# Reading a minibinder interface on RimM

The target is the 16S rRNA processing protein RimM from Acidimicrobiia, possibly a single domain of it: MLDDGTYDAIVVDAEPGDGPGSIRLELAIASGPHKGEVIAITAADPAYASTDPLELLAVPATIVVAGGEPVVTLEP

The starting design is a 74-residue minibinder: SKEQMEVLVRRLMLFLGLPGDPEEAKEVVSEAADVFEKSRAKRKAFFQEATKNGDFKNDEEFVKFALDFLKRVQ

Computed backbone of the complex, before any changes:
């Protein structure tokens, strides 16, 4: 489990989520003591309704964990 | 498609801080793309292992890592 903090990561897998605008991501942590660990985050954004999940692979990301809750921001 | 997979491998190299010279890594990018088009699991494992071990000094070190990985999974 990740401690609260900010982590650099890269998307290693992506697939459609439960509805439009939802994508299930797997991300590998890119630095620090958790480097190489993969976590799964479901991301939601209306723009994802028209996004092929394959286009998100290898995209850099920032994961912010606050109160034990991870939130991802993709940084293409 | 294989072209999409080649793009993904090159993005990984850039993320790892490598120059990504098209000619230096050309063969391994093509070979990896063939494998990743056929196996999602191998694609995930490759990206995870590269990220975990990702202190490559240059494209040549990445190429050696990638060839070793491809031998193991084929």
């Amino acid at each position: 489990m990740l401690d609260d903090g900010t982590y650099d990561a890269i998307v290693v897998d992506a697939e459609p989520g439960d509805g439009p605008g939802s994508i299930r991501l797997e991300l590998a942590i890119a630095s620090g003591p958790h480097k190489g660990e993969v976590i799964a985050i479901t991301a939601a954004d209306p723009a994802y309704a028209s996004t092929d999940p394959l286009e998100l692979l290898a995209v850099p990301a920032t994961i912010v964990v606050a109160g034990g809750e991870p939130v991802v921001t993709l940084e293409p | 498609s294989k072209e999409q997979m080649e793009v993904l491998v090159r993005r990984l190299m850039l993320f790892l801080g490598l120059p990504g010279d098209p000619e230096e890594a050309k063969e391994v990018v093509s070979e990896a793309a063939d494998v990743f088009e056929k196996s999602r699991a191998k694609r995930k494992a490759f990206f995870q292992e590269a990220t975990k071990n990702g202190d490559f000094k240059n494209d040549e070190e990445f190429v050696k890592f990638a060839l070793d990985f491809l031998k193991r999974v084929q």

The site combines hydrophobic strand residues, including I10, V12 and A28, with acidic D13, E15 and E26 and a neighboring stretch from L54 to P60. The binder meets it mainly through helices 1 and 3. Every structure here is a prediction, and effects on binding are computed from the modelled interfaces rather than measured.

Each variant is made from and compared with the template, the best design so far. Mutations carry forward only when a variant becomes the template.

## Helix 3 and the target strands

The first variant combines F47Y and K52S. Binder F47 rests on target V12 and A58, and K52 on target G36. The predicted effect is negative. Y47 keeps both partners, while S52 only grazes target K35 and G36. Either lost packing or a hydroxyl in nonpolar surroundings could be responsible.

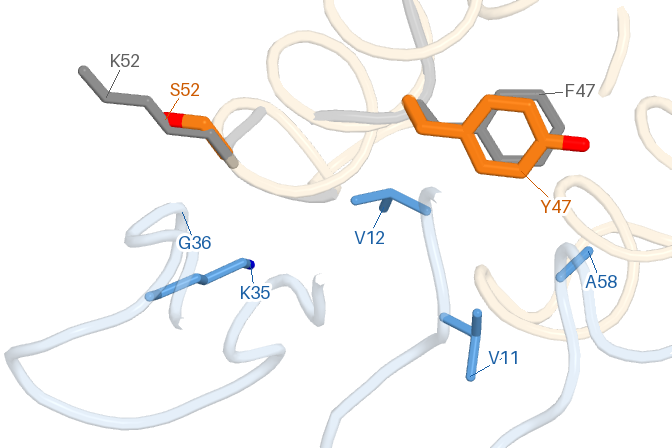
F47Y and K52S, with old side chains gray, new ones orange, and target V12, K35, G36 and A58 blue. The close-ups each come from a single predicted structure, whose polar contacts are dashed; a bond that most other predictions lack is treated as absent in the text.

L8W changes a helix 1 leucine touching target L57, while T51M replaces a threonine seated on target I10, A28 and A30. This variant underperforms in silico. W8 adds target L54, but M51 loses A28. One or both larger side chains may fit awkwardly.

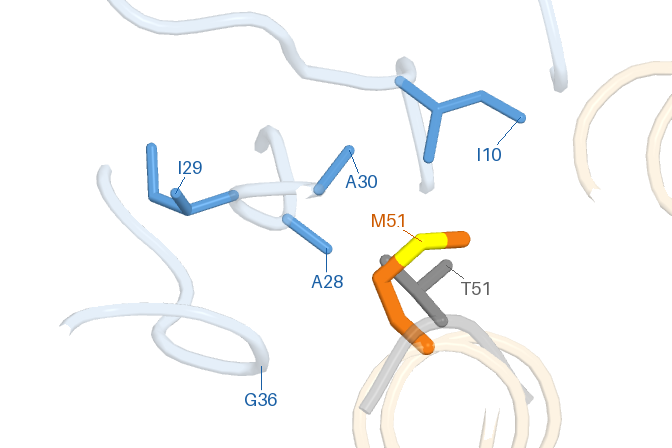
T51M beside target I10, A28 and A30.

T51F alters the same threonine, and K52D replaces the lysine lying against target G36. The result is a poorer predicted binder. F51 retains threonine's partners, D52 hardly reaches G36, and binder R40 and Q48 lose hydrogen bonds to the target backbone. The ring may displace helix 3, though K52D could also contribute.

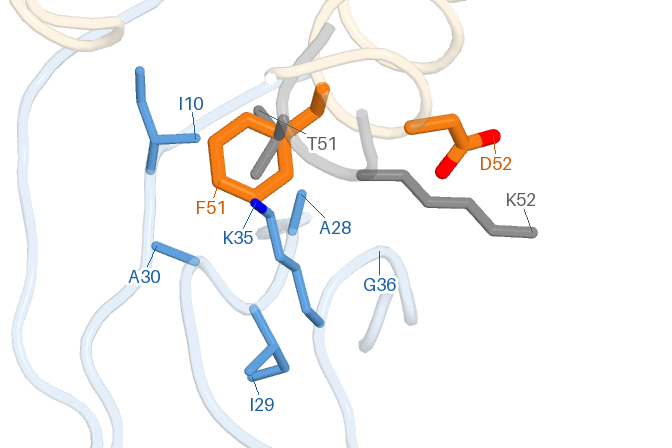
T51F and K52D with target I10, A28, A30 and G36.

T51I comes with R40N, replacing an arginine that forms salt bridges to target D13 and E15 and hydrogen-bonds to the A14 backbone. Predicted binding is about unchanged. N40 has no steady contact, I51 keeps target I10 and A28, and binder R43 gains a hydrogen bond to target V12's backbone. That bond, or isoleucine's threonine-like branching, may help offset the losses.

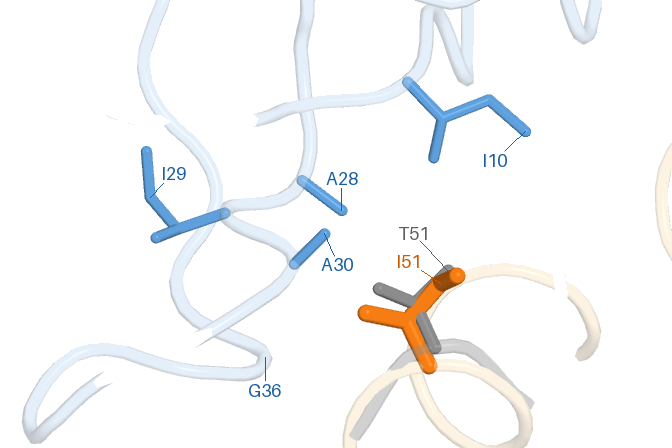
T51I near target I10, A28 and A30.

## Helix 1 and the interface margins

R11G removes a helix 1 side chain that hydrogen-bonds to the backbone of target E55 and L57 and lies against A58. The variant underperforms in silico. G11 makes no lasting contact, so the lost interactions probably matter, although glycine may also loosen the helix.

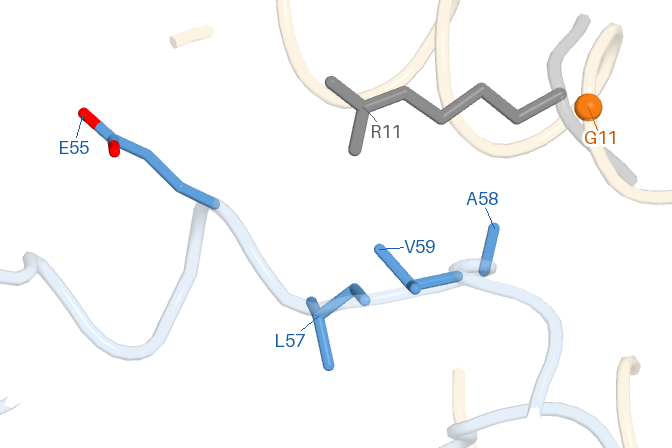
R11G opposite target E55, L57 and A58.

L14K in helix 1 and N53K in helix 3 replace residues without steady target contacts. Together they give a better predicted binder, which becomes the template. K14 stays unengaged, while K53 makes a backbone hydrogen bond with target K35. That bond may help, as may added positive charge near an acidic target, but neither mutation is tested alone.

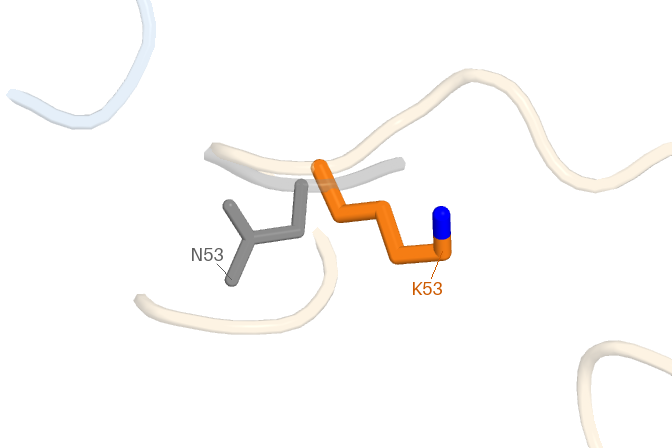
N53K, with no target residue close enough to draw.

R43H replaces an arginine that pairs with target D13 and touches L57, and K52S shortens the lysine over target G36. The predicted effect is negative. H43 keeps L57 but loses the salt bridge, S52 makes only glancing contact, and binder R40 loses its bridge to target E15. Weaker charge pairing is a plausible cause, since histidine is mostly neutral.

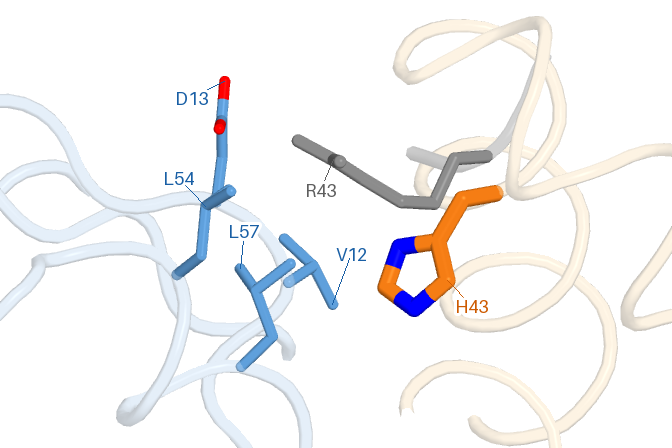
R43H with target D13 and L57.

Next come L8V, where leucine now touches target L57 and A58, and R11M, at the arginine that bonds to the target backbone. The variant performs about like the template in silico. V8 keeps L57, and M11 covers target A58 and V59 without those hydrogen bonds. Packing by a long nonpolar side chain may compensate for them.

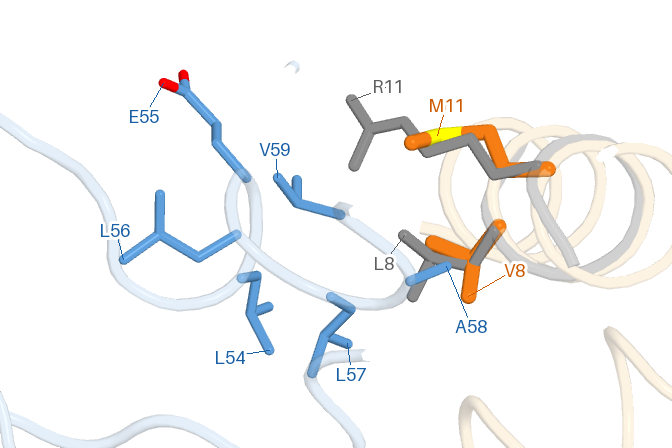
R11M and L8V along target L57, A58 and V59.

E3K changes a helix 1 residue with no steady contact, and L8M replaces the leucine on target L57 and A58. This pair outperforms the template in silico and is carried forward. K3 stays unengaged, M8 touches L57, binder R11 gains target V59, and K53 loses its backbone bond. Methionine's flexibility or the charge reversal could help; the contacts do not settle which.

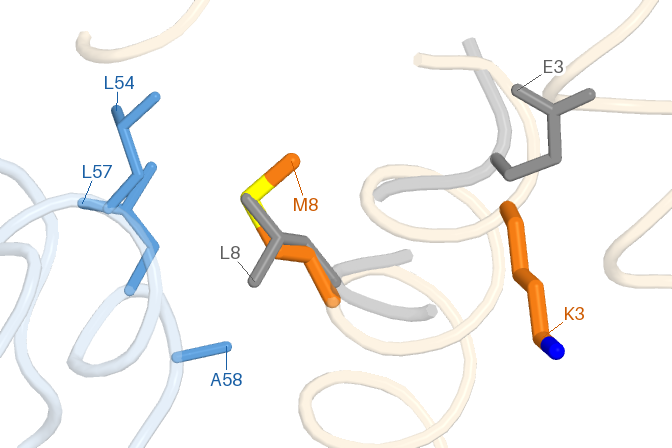
L8M and E3K, with target L54, L57 and A58.

## The hydrophobic center and nearby backbone

F15I replaces a helix 1 ring spanning target A9, I10, A30 and P60. The predicted effect is roughly neutral. I15 reaches only I10 and P60, but contacts appear elsewhere, including binder Q4 against target L54, and may balance the smaller footprint.

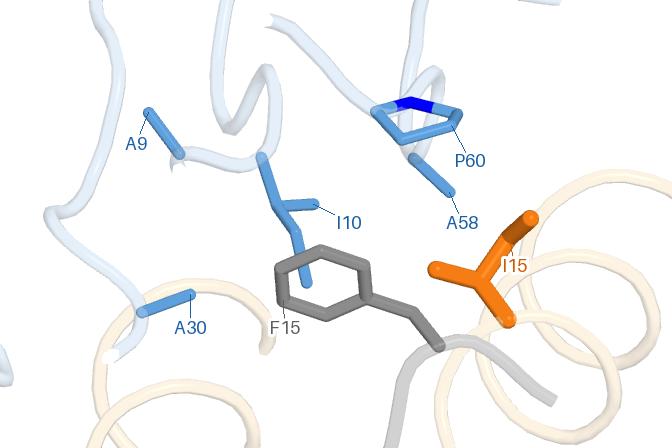
F15I among target A9, I10, A30 and P60.

Q48L changes a helix 3 glutamine that hydrogen-bonds to the backbone of target G36 and leans on V38. It yields a poorer predicted binder. L48 touches both residues, but its side chain cannot donate a hydrogen bond, suggesting that packing alone is insufficient here.

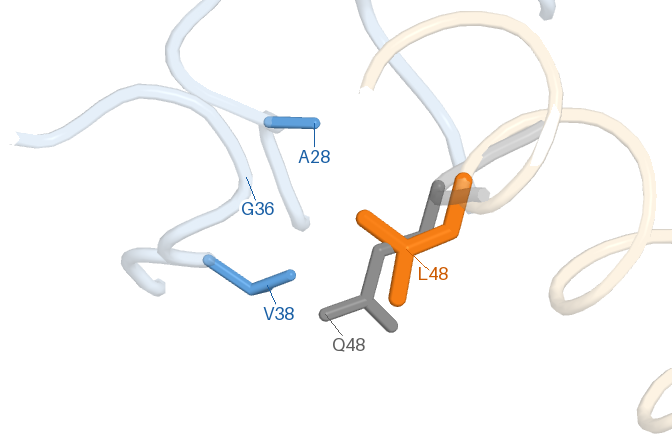
Q48L next to target G36 and V38.

R11Q and Q48R together alter the side chains bonded to the target backbone at E55, L57 and G36. The predicted effect is strongly negative. Q11 only brushes target A58, and R48 keeps just target V38. Losing backbone bonds from both helices at once may explain the size of the drop.

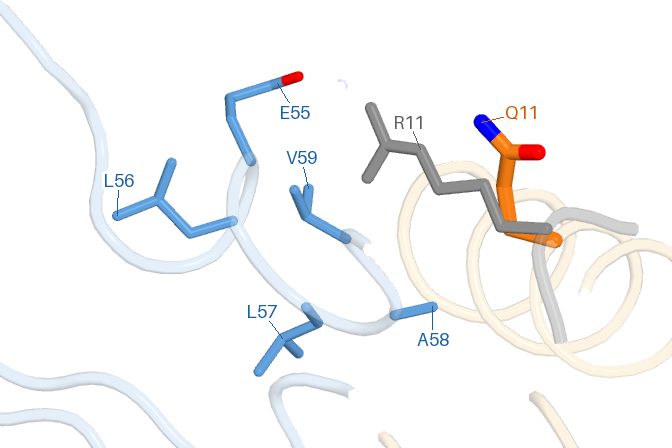
R11Q facing target E55, L57 and A58.

F47L replaces the helix 3 ring on target V12 and A58. The variant is a better predicted binder and becomes the template. L47 keeps only V12, while binder Q4 gains packing against target L54. A smaller hydrophobic residue may let the helices settle more comfortably, which would also fit the earlier tyrosine result.

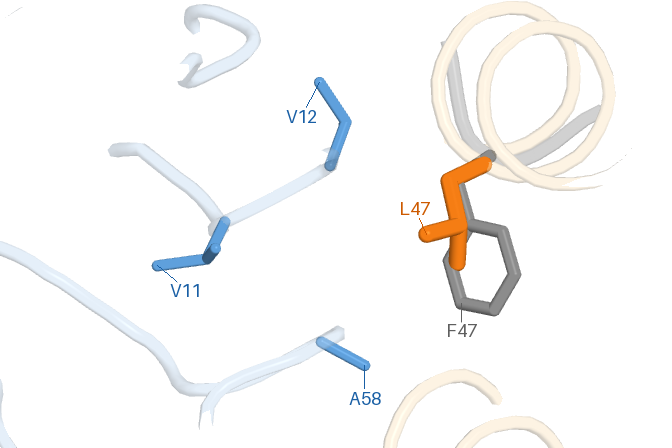
F47L beside target V11, V12 and A58.

F15Y adds a hydroxyl to the ring over target A9, I10, A30 and P60, while R40L replaces the arginine paired with target D13 and E15. The combination underperforms in silico. Y15 loses A9, and L40 scarcely meets either acid. Because the R40N variant also lost these salt bridges without a net cost, the hydroxyl may share the blame.

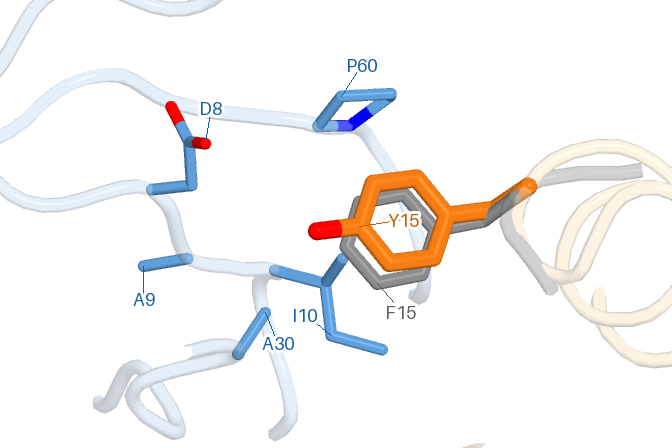
F15Y with target A9, I10, A30 and P60.

## The binder loop and the polar rim

G54Y puts a ring on a binder loop glycine that just skims target K35. This is a much poorer predicted binder. Y54 lies against K35, so the contacts do not explain the drop. The loop may need a backbone conformation that glycine adopts more easily.

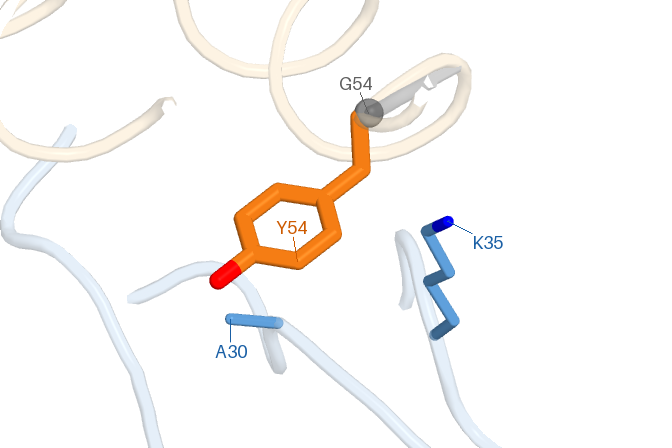
G54Y near target A30 and K35.

Q4R changes a helix 1 glutamine now hydrogen-bonded to target D52 and E55, and T51K replaces the threonine on target I10, A28 and A30. The variant underperforms by a wide margin in silico. R4 forms salt bridges with both acids, but K51 loses A28 and binder F15 loses A30. A long, charged side chain on this nonpolar patch is the likelier problem, though it is not isolated.

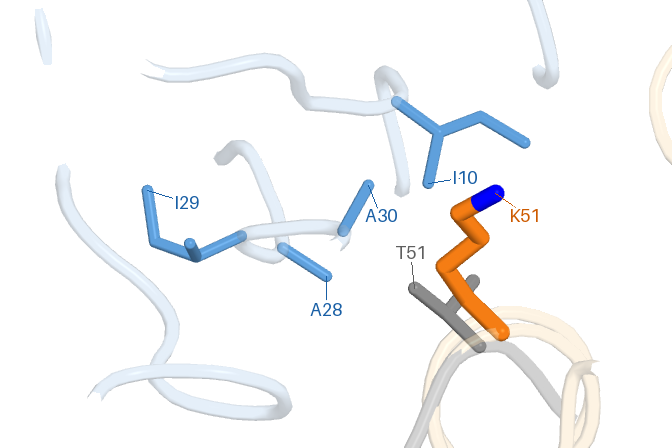
T51K against target I10, A28 and A30.

K44Q replaces a helix 3 lysine that contacts target V12 and D13 and forms a salt bridge with E26. Predicted binding holds about level. Q44 keeps the packing and hydrogen-bonds to E26, so a neutral polar residue appears sufficient.

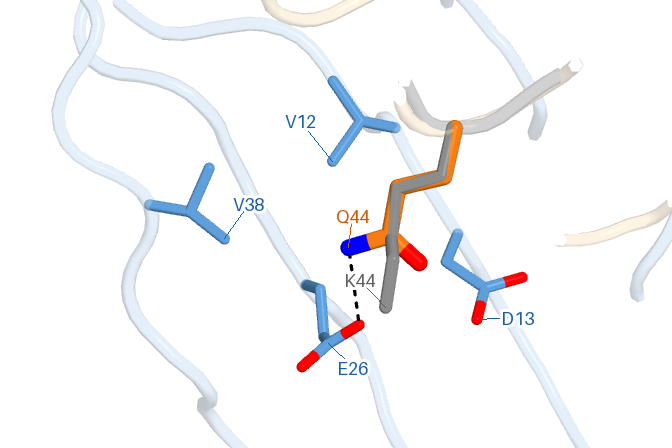
K44Q with target V12, D13 and E26.

V7L, at a helix 1 position without steady contact, accompanies R11N, at the arginine engaging target E55, L57, A58 and V59. The predicted effect is negative. L7 grazes E55, while N11 keeps only the L57 backbone bond and A58 packing. Asparagine is probably too short to cover this stretch as arginine or methionine does.

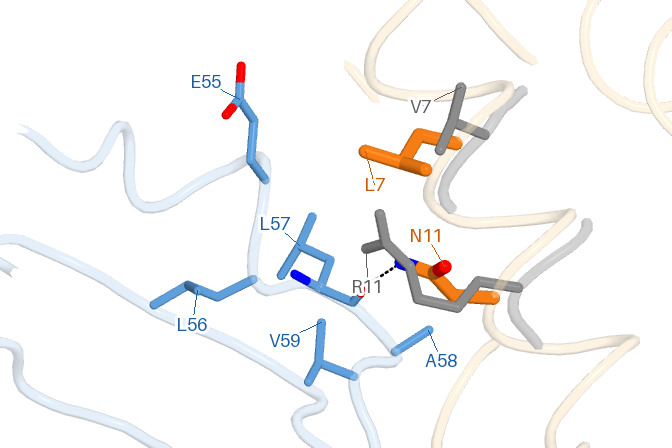
R11N and V7L along target E55, L57, A58 and V59.

R10Y replaces a helix 1 arginine that has no persistent target partner. There is little change in silico. Y10 also stays off the target, which probably explains the tolerance.

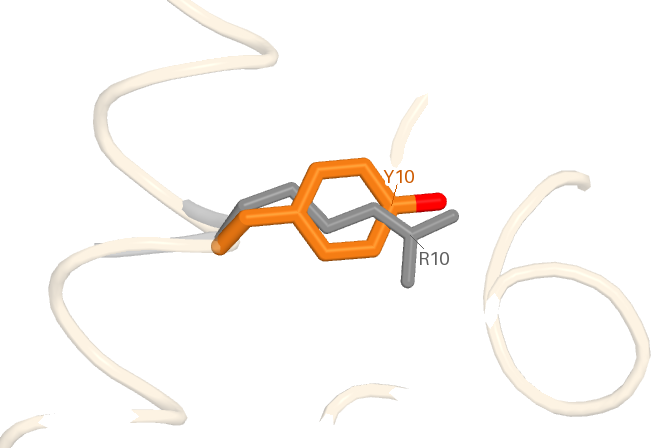
R10Y, with no target residue near enough to show.

## The whole interface

The best design carries E3K, L8M, L14K, F47L and N53K. It is a far better predicted binder than the start, with a confidently modelled interface.

Its sequence is: SKKQMEVMVRRLMKFLGLPGDPEEAKEVVSEAADVFEKSRAKRKAFLQEATKKGDFKNDEEFVKFALDFLKRVQ

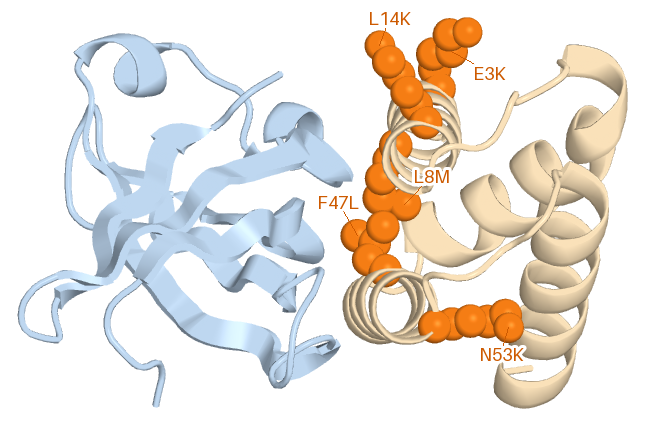
The final complex, with the target pale blue, the binder pale orange, and side chains that differ from the start as orange spheres.

On binder helix 1, the predictions favor a long side chain at position 11, with arginine bonding to the backbone of target E55 and L57. Around it, Q4 hydrogen-bonds to target D52 and E55, M8 covers target L57, and a nonpolar residue at 15, phenylalanine or isoleucine, meets target I10 and P60.

On helix 3, they favor leucine at 47 against target V12, glutamine at 48 for the backbone of target G36, and a compact branched residue at 51 over target I10 and A28. Binder R40, R43 and K44 complement target D13, E15 and E26, although position 44 accepts glutamine and R40 appears dispensable in one pairing.

The predictions argue against shortening R11, giving up Q48's hydrogen bond, or replacing loop G54 with a bulky ring. With less certainty, because the evidence comes from paired mutations, they also disfavor large or charged residues at 51, short ones at 52, histidine at 43, and tyrosine at 15 or 47.